# Mutational analysis of a minibinder against a RelE/ParE family toxin

The target is a bacterial RelE/ParE family toxin from a type II toxin-antitoxin system.

Target sequence: MPPRPLQITAFTRPNSKFAKMVRRLPSRMQRELERVIDELCAGELAPGRNLERLRIGDNFYSVRLNRNFRFVFSILDDGIGWAIAVGPHDTAYEVAERSQQ

Starting binder sequence: EVFLYLYFRTKNGGHSIRMWADGDEKSLKAAFSEMRQEIDSLNISKKDKKKALKLLSKLEKRFFKQWKKENQ

The predicted pose of the binder on its target:
Amino acid sequence: MPPRPLQITAFTRPNSKFAKMVRRLPSRMQRELERVIDELCAGELAPGRNLERLRIGDNFYSVRLNRNFRFVFSILDDGIGWAIAVGPHDTAYEVAERSQQ
Amino acid sequence: EVFLYLYFRTKNGGHSIRMWADGDEKSLKAAFSEMRQEIDSLNISKKDKKKALKLLSKLEKRFFKQWKKENQ
Repeated sequence: MPPRPLQITAFTRPNSKFAKMVRRLPSRMQRELERVIDELCAGELAPGRNLERLRIGDNFYSVRLNRNFRFVFSILDDGIGWAIAVGPHDTAYEVAERSQQ
Repeated sequence: EVFLYLYFRTKNGGHSIRMWADGDEKSLKAAFSEMRQEIDSLNISKKDKKKALKLLSKLEKRFFKQWKKENQ
């Protein structure tokens, strides 16, 4: 197990790409994303979020919004979360892979 | 449009501040200023305010460092 719990003090993305992905989500998924971010920062993930560390990137993670939708983010060494992608499973991972080119 | 989310702990529990801003520099700086004002107005200890403001300053520095690379 990693030596530290996941401690996240902020989430952002300093461009419009993530916001555009959020706007394309169904409204209930936008609300679910807000809940997941709260859970991540509080260290209290609801059952079924399936937090996974990804092989791509440096400290990239994914969580489930539901069965079909994923939120991909990275955690910087100072505890800031970088919001990378959100959307259907394959789309979210494809966007995350492209962000590493 | 840009999303900003700050989370910090106090003696009384966790707090979050959420802000959506237009993506120009002036609007972004105003958003960080509004987040600072919100922290200053909280009924929490001076120690907890100082910690929250330090976290916000760290976020602002990291944000603008990356923002300049991607938007200039």

Every structure and effect described here is a prediction, and none rests on measurement.

## K58R+R62Q+W67F

In the binder's second helix, Lys58 lies against target Asp78 and Trp67 against target Pro14, while Arg62 forms salt bridges with target Asp77 and Asp78 and contacts Leu76, Ile80 and Trp82. The variant is expected to be a weaker binder than the starting design, which remains the current lead. Arg58 and Phe67 keep their partners, but Gln62 retains only Ile80, making it the likeliest cause.

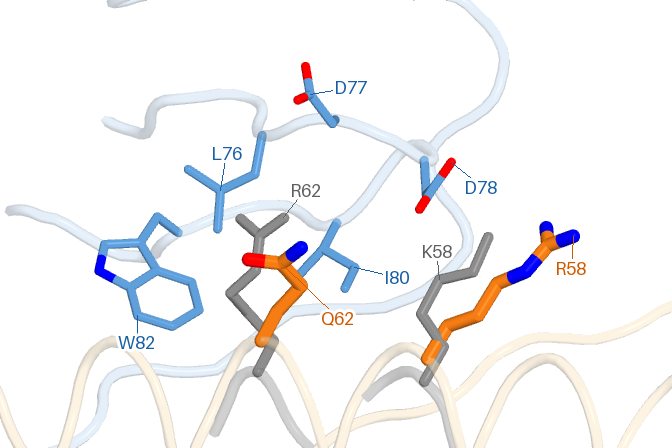
R62Q and K58R near target Leu76, Asp77, Asp78, Ile80 and Trp82, with old side chains gray, new ones orange and target residues blue. Each close-up shows one of several predicted models, with close polar atoms joined by dashes; the text counts only contacts that most of the models share.

## E1D+F3Y+R62S

Binder Glu1 only grazes the target, Phe3 contacts target Ile37 and makes a backbone hydrogen bond to Thr12, and Arg62 holds the two target aspartates. Together, the mutations are predicted to diminish binding greatly. The binder shifts, Tyr3 sits loosely, and Ser62 offers a hydrogen bond to Asp78 in place of the salt bridges. A new salt bridge from Asp1 to target Arg23 apparently cannot compensate.

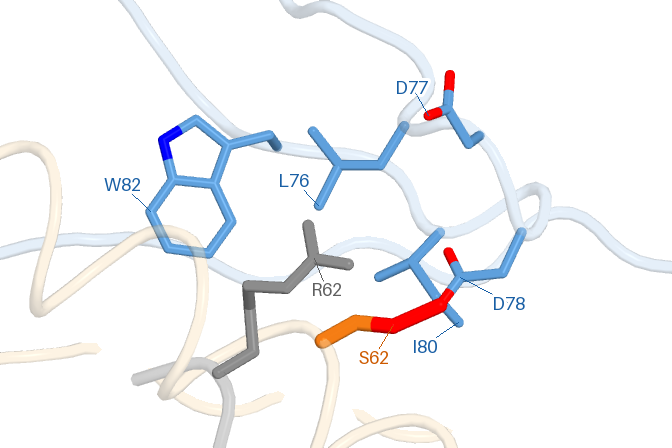
R62S beside target Leu76, Asp77, Asp78, Ile80 and Trp82.

## V2A+G23P+K61R

Binder Val2 brushes target Thr12, Arg13 and Asn15, whereas Gly23 and Lys61 have no stable target partner. This variant is expected to be a stronger binder and becomes the current lead. Ala2 settles against target Pro14, Glu1 gains a backbone hydrogen bond to target Ser16, and Phe3 pairs with the backbone of target Arg13 and reaches Phe18. The smaller alanine may let the first strand lie closer, although no mutation is tested separately.

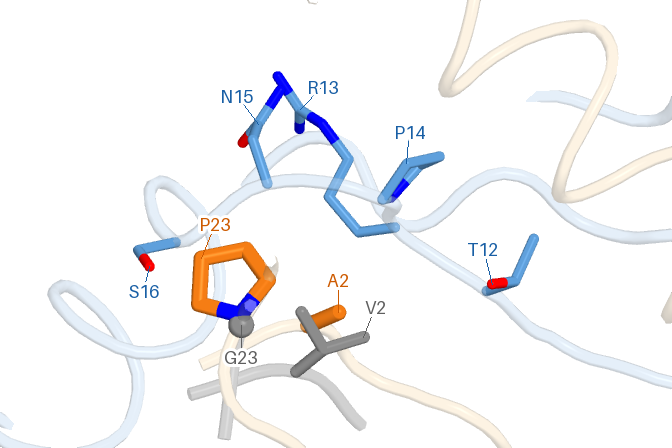
V2A and G23P with the target segment from Thr12 to Ser16.

## R62V

In the current lead, Arg62 bridges to target Asp77 and Asp78 and rests on Leu76 and Ile80. Valine is predicted to diminish binding sharply. It touches only Ile80, suggesting that this acidic patch calls for arginine's reach and positive charge.

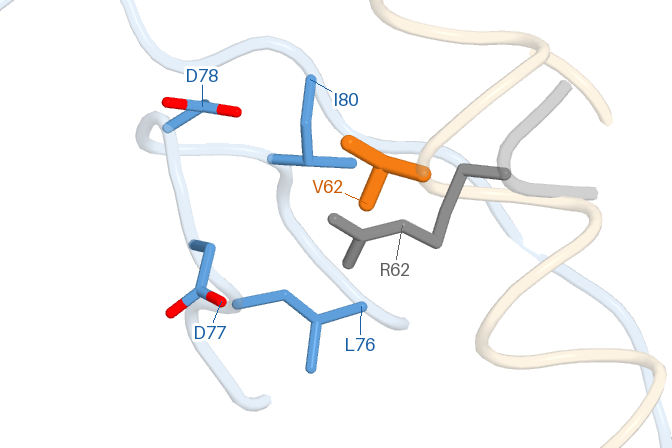
R62V with target Leu76, Asp77, Asp78 and Ile80.

## Q66E

Gln66, in the binder's second helix, contacts target Pro14 and Trp82. The mutation is predicted to boost binding and is carried forward. Glu66 keeps only Trp82, while binder Phe3 gains target Ala83. Since glutamate and glutamine are similar in shape, charge may be responsible, but no new salt bridge supports this.

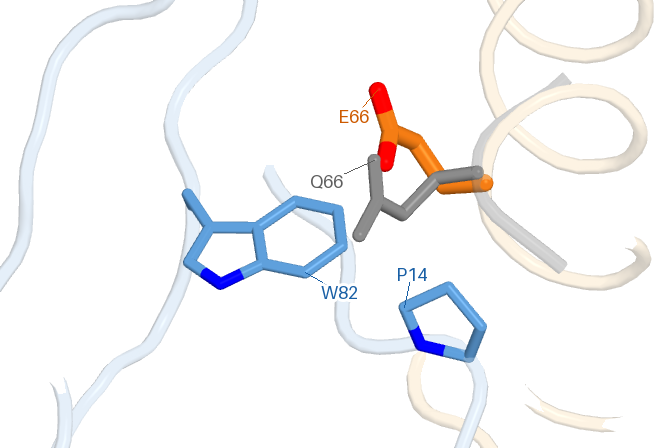
Q66E near target Pro14 and Trp82.

## L4V+R62F

Binder Leu4 lightly touches target Phe11 and Thr12, and Arg62 engages the acidic patch. A weaker binder is expected from this pair. Val4 remains peripheral, while Phe62 lies against target Thr12, Leu76, Ile80 and Trp82. Aromatic packing probably fails to replace the salt bridges, though L4V may also contribute.

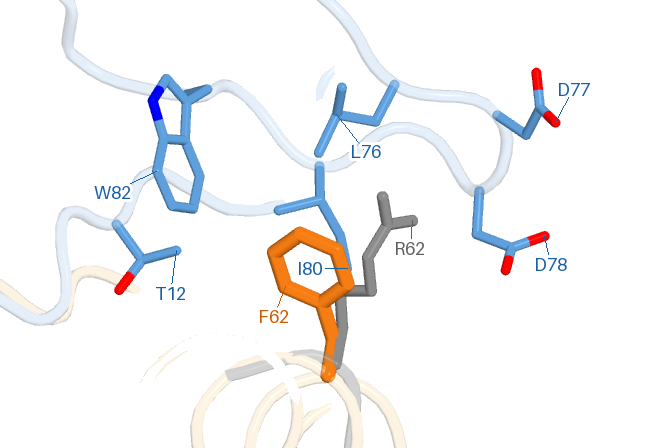
R62F among target Thr12, Leu76, Asp77, Asp78, Ile80 and Trp82.

## K58R

Binder Lys58 rests on target Asp78 and hydrogen-bonds to its backbone. With arginine, predicted binding is essentially unchanged, and the current lead stays. Arg58 merely skims target Ile80, so the lysine's contacts seem dispensable. This also points to R62Q or W67F as the liability in the first variant.

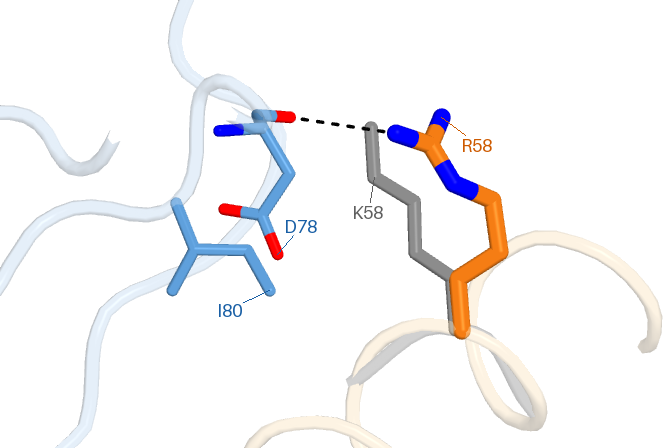
K58R beside target Asp78 and Ile80.

## R9F+R18P+L59Q

Binder Arg9 hydrogen-bonds to the backbone of target Ala42, Arg18 forms salt bridges with target Glu34 and Asp38, and Leu59 contacts target Ala10, Thr12 and Ile80. The variant is expected to be a much weaker binder. It cannot be placed reliably on the target. Proline within a strand and glutamine at a largely hydrophobic site are both plausible causes.

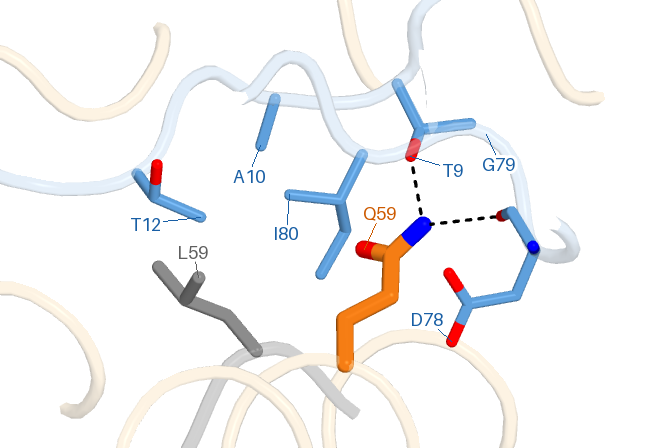
L59Q with target residues including Ala10, Thr12 and Ile80.

## S33A

Ser33, in the binder's first helix, makes no lasting contact with the target. The mutation is predicted to leave binding about the same and is not retained. Alanine likewise finds no partner, consistent with a position outside the interface.

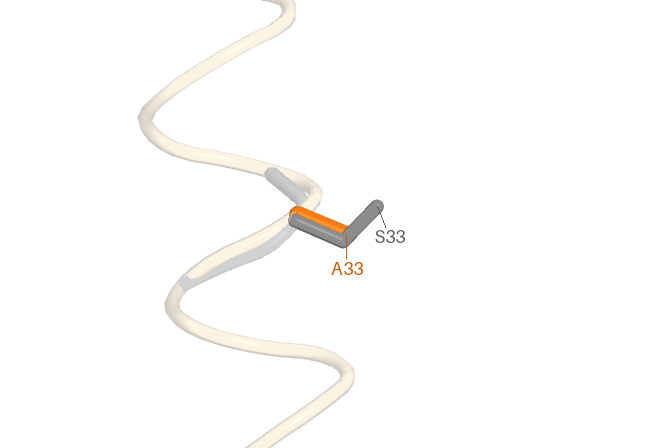
S33A, with no target residue near enough to be drawn.

## F3L+S16A+R18F

Binder Phe3 contacts target Phe11, Thr12, Phe18, Ile37 and Ala83. On the binder's second strand, Ser16 hydrogen-bonds to target Asp38, and Arg18 pairs with Glu34 and Asp38. The combination is predicted to diminish binding severely. No dependable arrangement of the complex emerges, perhaps because an aromatic anchor and polar contacts are removed at once.

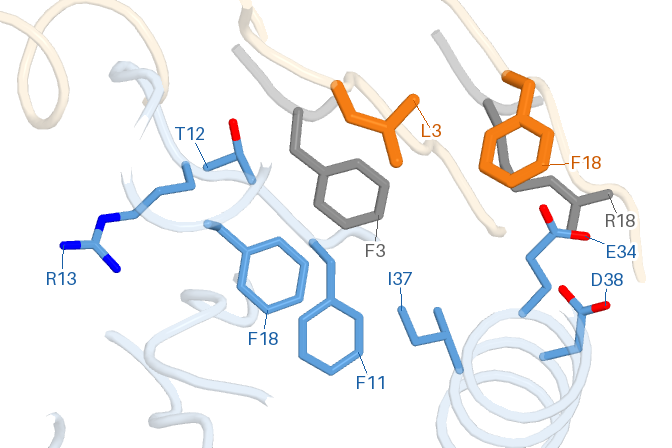
F3L and R18F overlaid on the earlier design's pose, near target Phe11, Phe18, Glu34, Ile37 and Asp38.

## S16E

Binder Ser16, the hydrogen-bond partner of target Asp38, now changes alone. A far weaker binder is expected. Its position on the target is uncertain, but a longer, negatively charged side chain would probably be repelled by target Glu34 and Asp38.

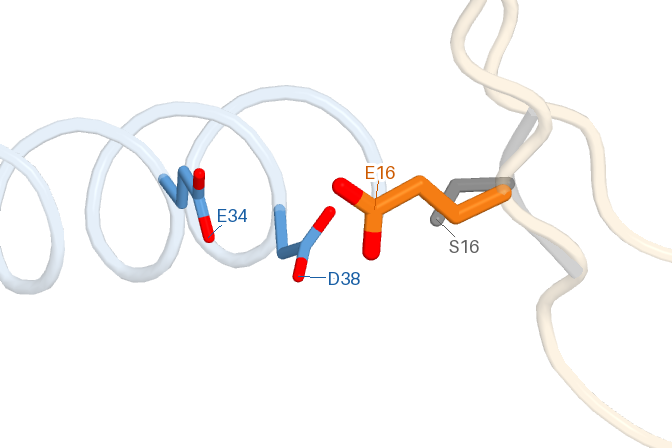
S16E overlaid on the earlier design's pose, near target Glu34 and Asp38.

## A2F+F3A+L59I

Binder Ala2 touches target Pro14, Phe3 sits among target Phe11, Phe18 and Ile37, and Leu59 covers target Ala10, Thr12 and Ile80. These mutations are predicted to diminish binding greatly. The binder moves: Phe2 meets target Arg13, Ala3 makes scant contact, and Ile59 lies on target Ile8, Ala10 and Ile80. Losing the Phe3 ring and its backbone hydrogen bonds is a likely cause, although the effects cannot be separated.

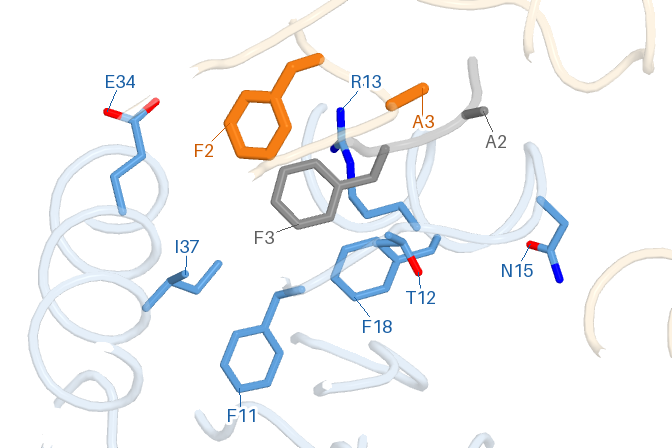
F3A and A2F with target residues including Phe11, Arg13, Phe18 and Ile37.

## Y5F+W67R

Binder Tyr5 pairs with the backbone of target Phe11, contacts Phe11, Ile37, Asp38 and Cys41, and hydrogen-bonds to Asp38. Binder Trp67 rests on target Pro14. The variant is expected to be a stronger binder and takes over as the current lead. Phe5 keeps the packing and backbone pairing without the bond to Asp38, so the hydroxyl appears unnecessary. Arg67 still meets Pro14, and binder Glu70 gains a salt bridge with target Arg13 and contact with Trp82. These additions may explain the gain, which cannot be assigned to either mutation alone.

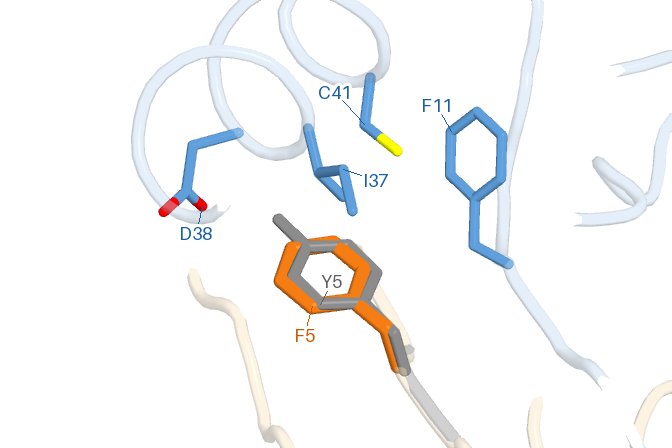
Y5F among target Phe11, Ile37, Asp38 and Cys41.

## S16T

This mutation adds a methyl group to binder Ser16, which hydrogen-bonds to target Asp38. It is predicted to diminish binding sharply. Thr16 preserves the hydrogen bond, so the contacts do not explain the loss; the site may have little room for anything larger than serine.

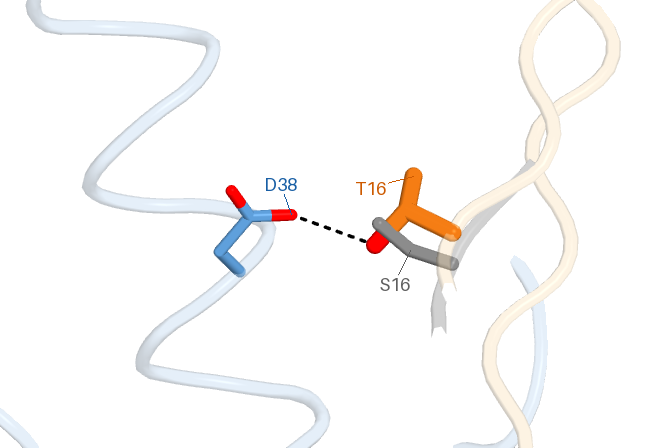
S16T beside target Asp38.

## A2Q+L59Q

Binder Ala2 lies against target Pro14, and Leu59 against target Ala10, Thr12 and Ile80. With glutamine at both positions, a much weaker binder is expected. As with the earlier variant carrying L59Q, no trustworthy binding geometry results. A polar residue 59 is a reasonable suspect, though neither variant isolates it.

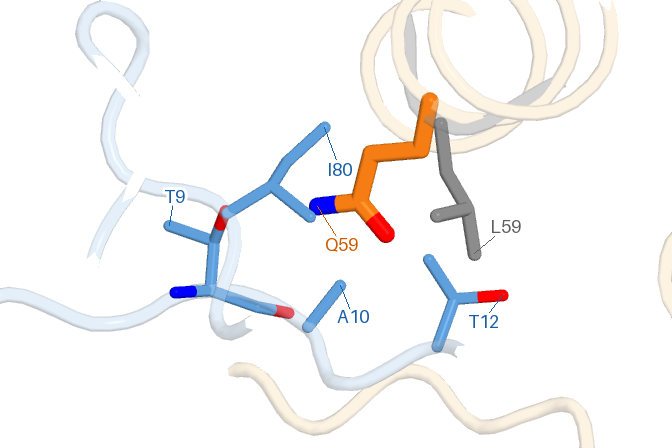
L59Q overlaid on the earlier design's pose, near target Thr9, Ala10, Thr12 and Ile80.

## E66Q

Binder Glu66, which contacts target Trp82, returns to glutamine. The reversal is predicted to diminish binding. Gln66 keeps Trp82 and even adds target Leu76, so the repeated preference for glutamate more likely reflects charge than packing.

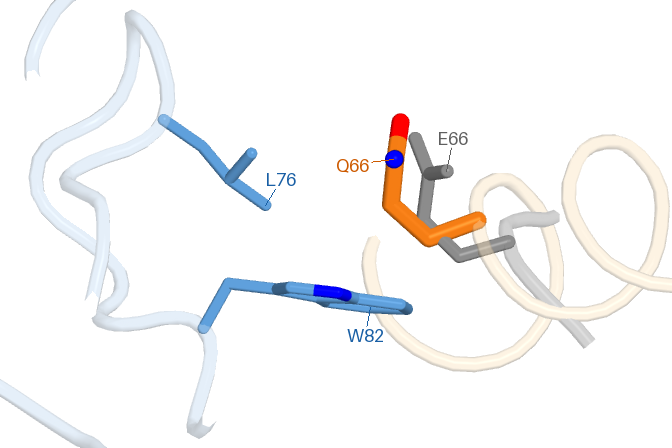
E66Q near target Leu76 and Trp82.

## R18T

In the current lead, Arg18 forms a salt bridge with target Glu34. The threonine variant is expected to bind about equally well, and arginine is kept. Thr18 hydrogen-bonds to Glu34 and binder Phe3 regains target Ala83, suggesting that a neutral polar contact suffices here.

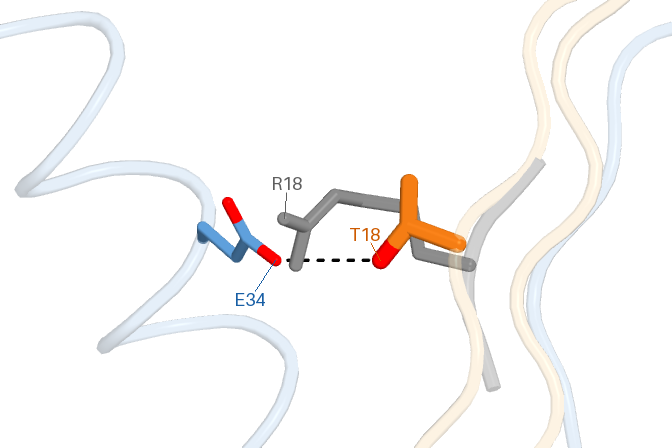
R18T beside target Glu34.

## L59N

Binder Leu59, which covers target Ala10, Thr12 and Ile80, is replaced on its own. The result is expected to be a far weaker binder. Asn59 reaches only Ile80, while binder Phe5 loses target Asp38 and Lys58 loses its hydrogen bond to target Asp78. A short polar amide seems poorly matched to this largely nonpolar surface, in keeping with the glutamine variants.

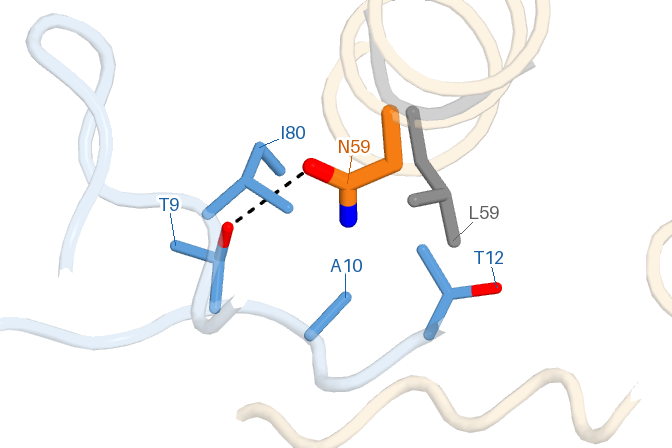
L59N with target Thr9, Ala10, Thr12 and Ile80.

## E66V

Valine replaces binder Glu66, the neighbor of target Trp82. The mutation is predicted to diminish binding and is not adopted. Val66 still contacts Trp82, again suggesting that the negative charge matters, perhaps through longer-range electrostatics.

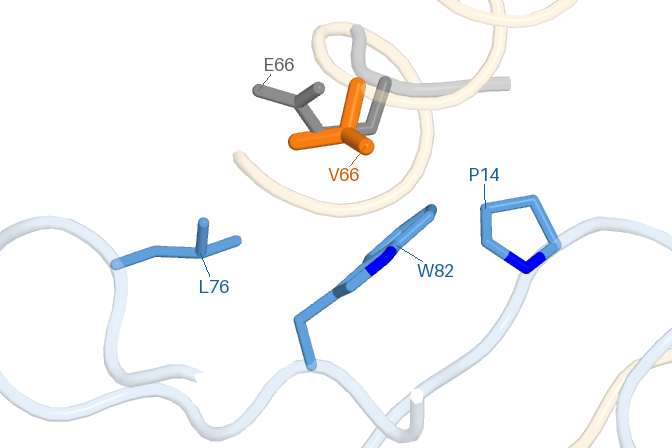
E66V near target Pro14, Leu76 and Trp82.

## The final design and what the target favors

The best design combines V2A+G23P+K61R, Q66E and Y5F+W67R. It is expected to be a much stronger binder than the starting design, and its interface is predicted with confidence.

Final binder sequence: EAFLFLYFRTKNGGHSIRMWADPDEKSLKAAFSEMRQEIDSLNISKKDKKKALKLLSKLERRFFKERKKENQ

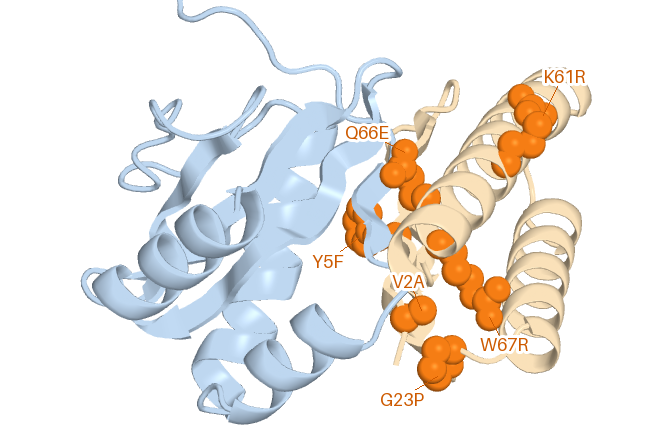
The final complex, with the target pale blue, the binder pale orange and side chains that differ from the start shown as orange spheres.

The predictions favor a binder whose first strand pairs with the backbone of target Thr9, Phe11 and Arg13. From that strand, Phe3, Phe5 and Tyr7 lay aromatic rings across target Phe11, Phe18, Ile37, Cys41 and Ala42. Alanine at position 2 and phenylalanine at position 3 appear preferable, though the evidence comes from combined mutations. Facing target Glu34 and Asp38, the binder's second strand does best with a small serine at position 16 and accepts arginine or threonine at 18.

On the binder's second helix, the predictions favor hydrophobic leucine at 59 against target Ala10 and Ile80, arginine at 62 for target Asp77 and Asp78, and glutamate at 66 beside target Trp82, with Glu70 reaching target Arg13 and Asn15. Binder positions 33 and 58 tolerate the conservative changes tried. The predictions argue against polar amides at 59, uncharged replacements at 62 or 66, and glutamate or even threonine at 16.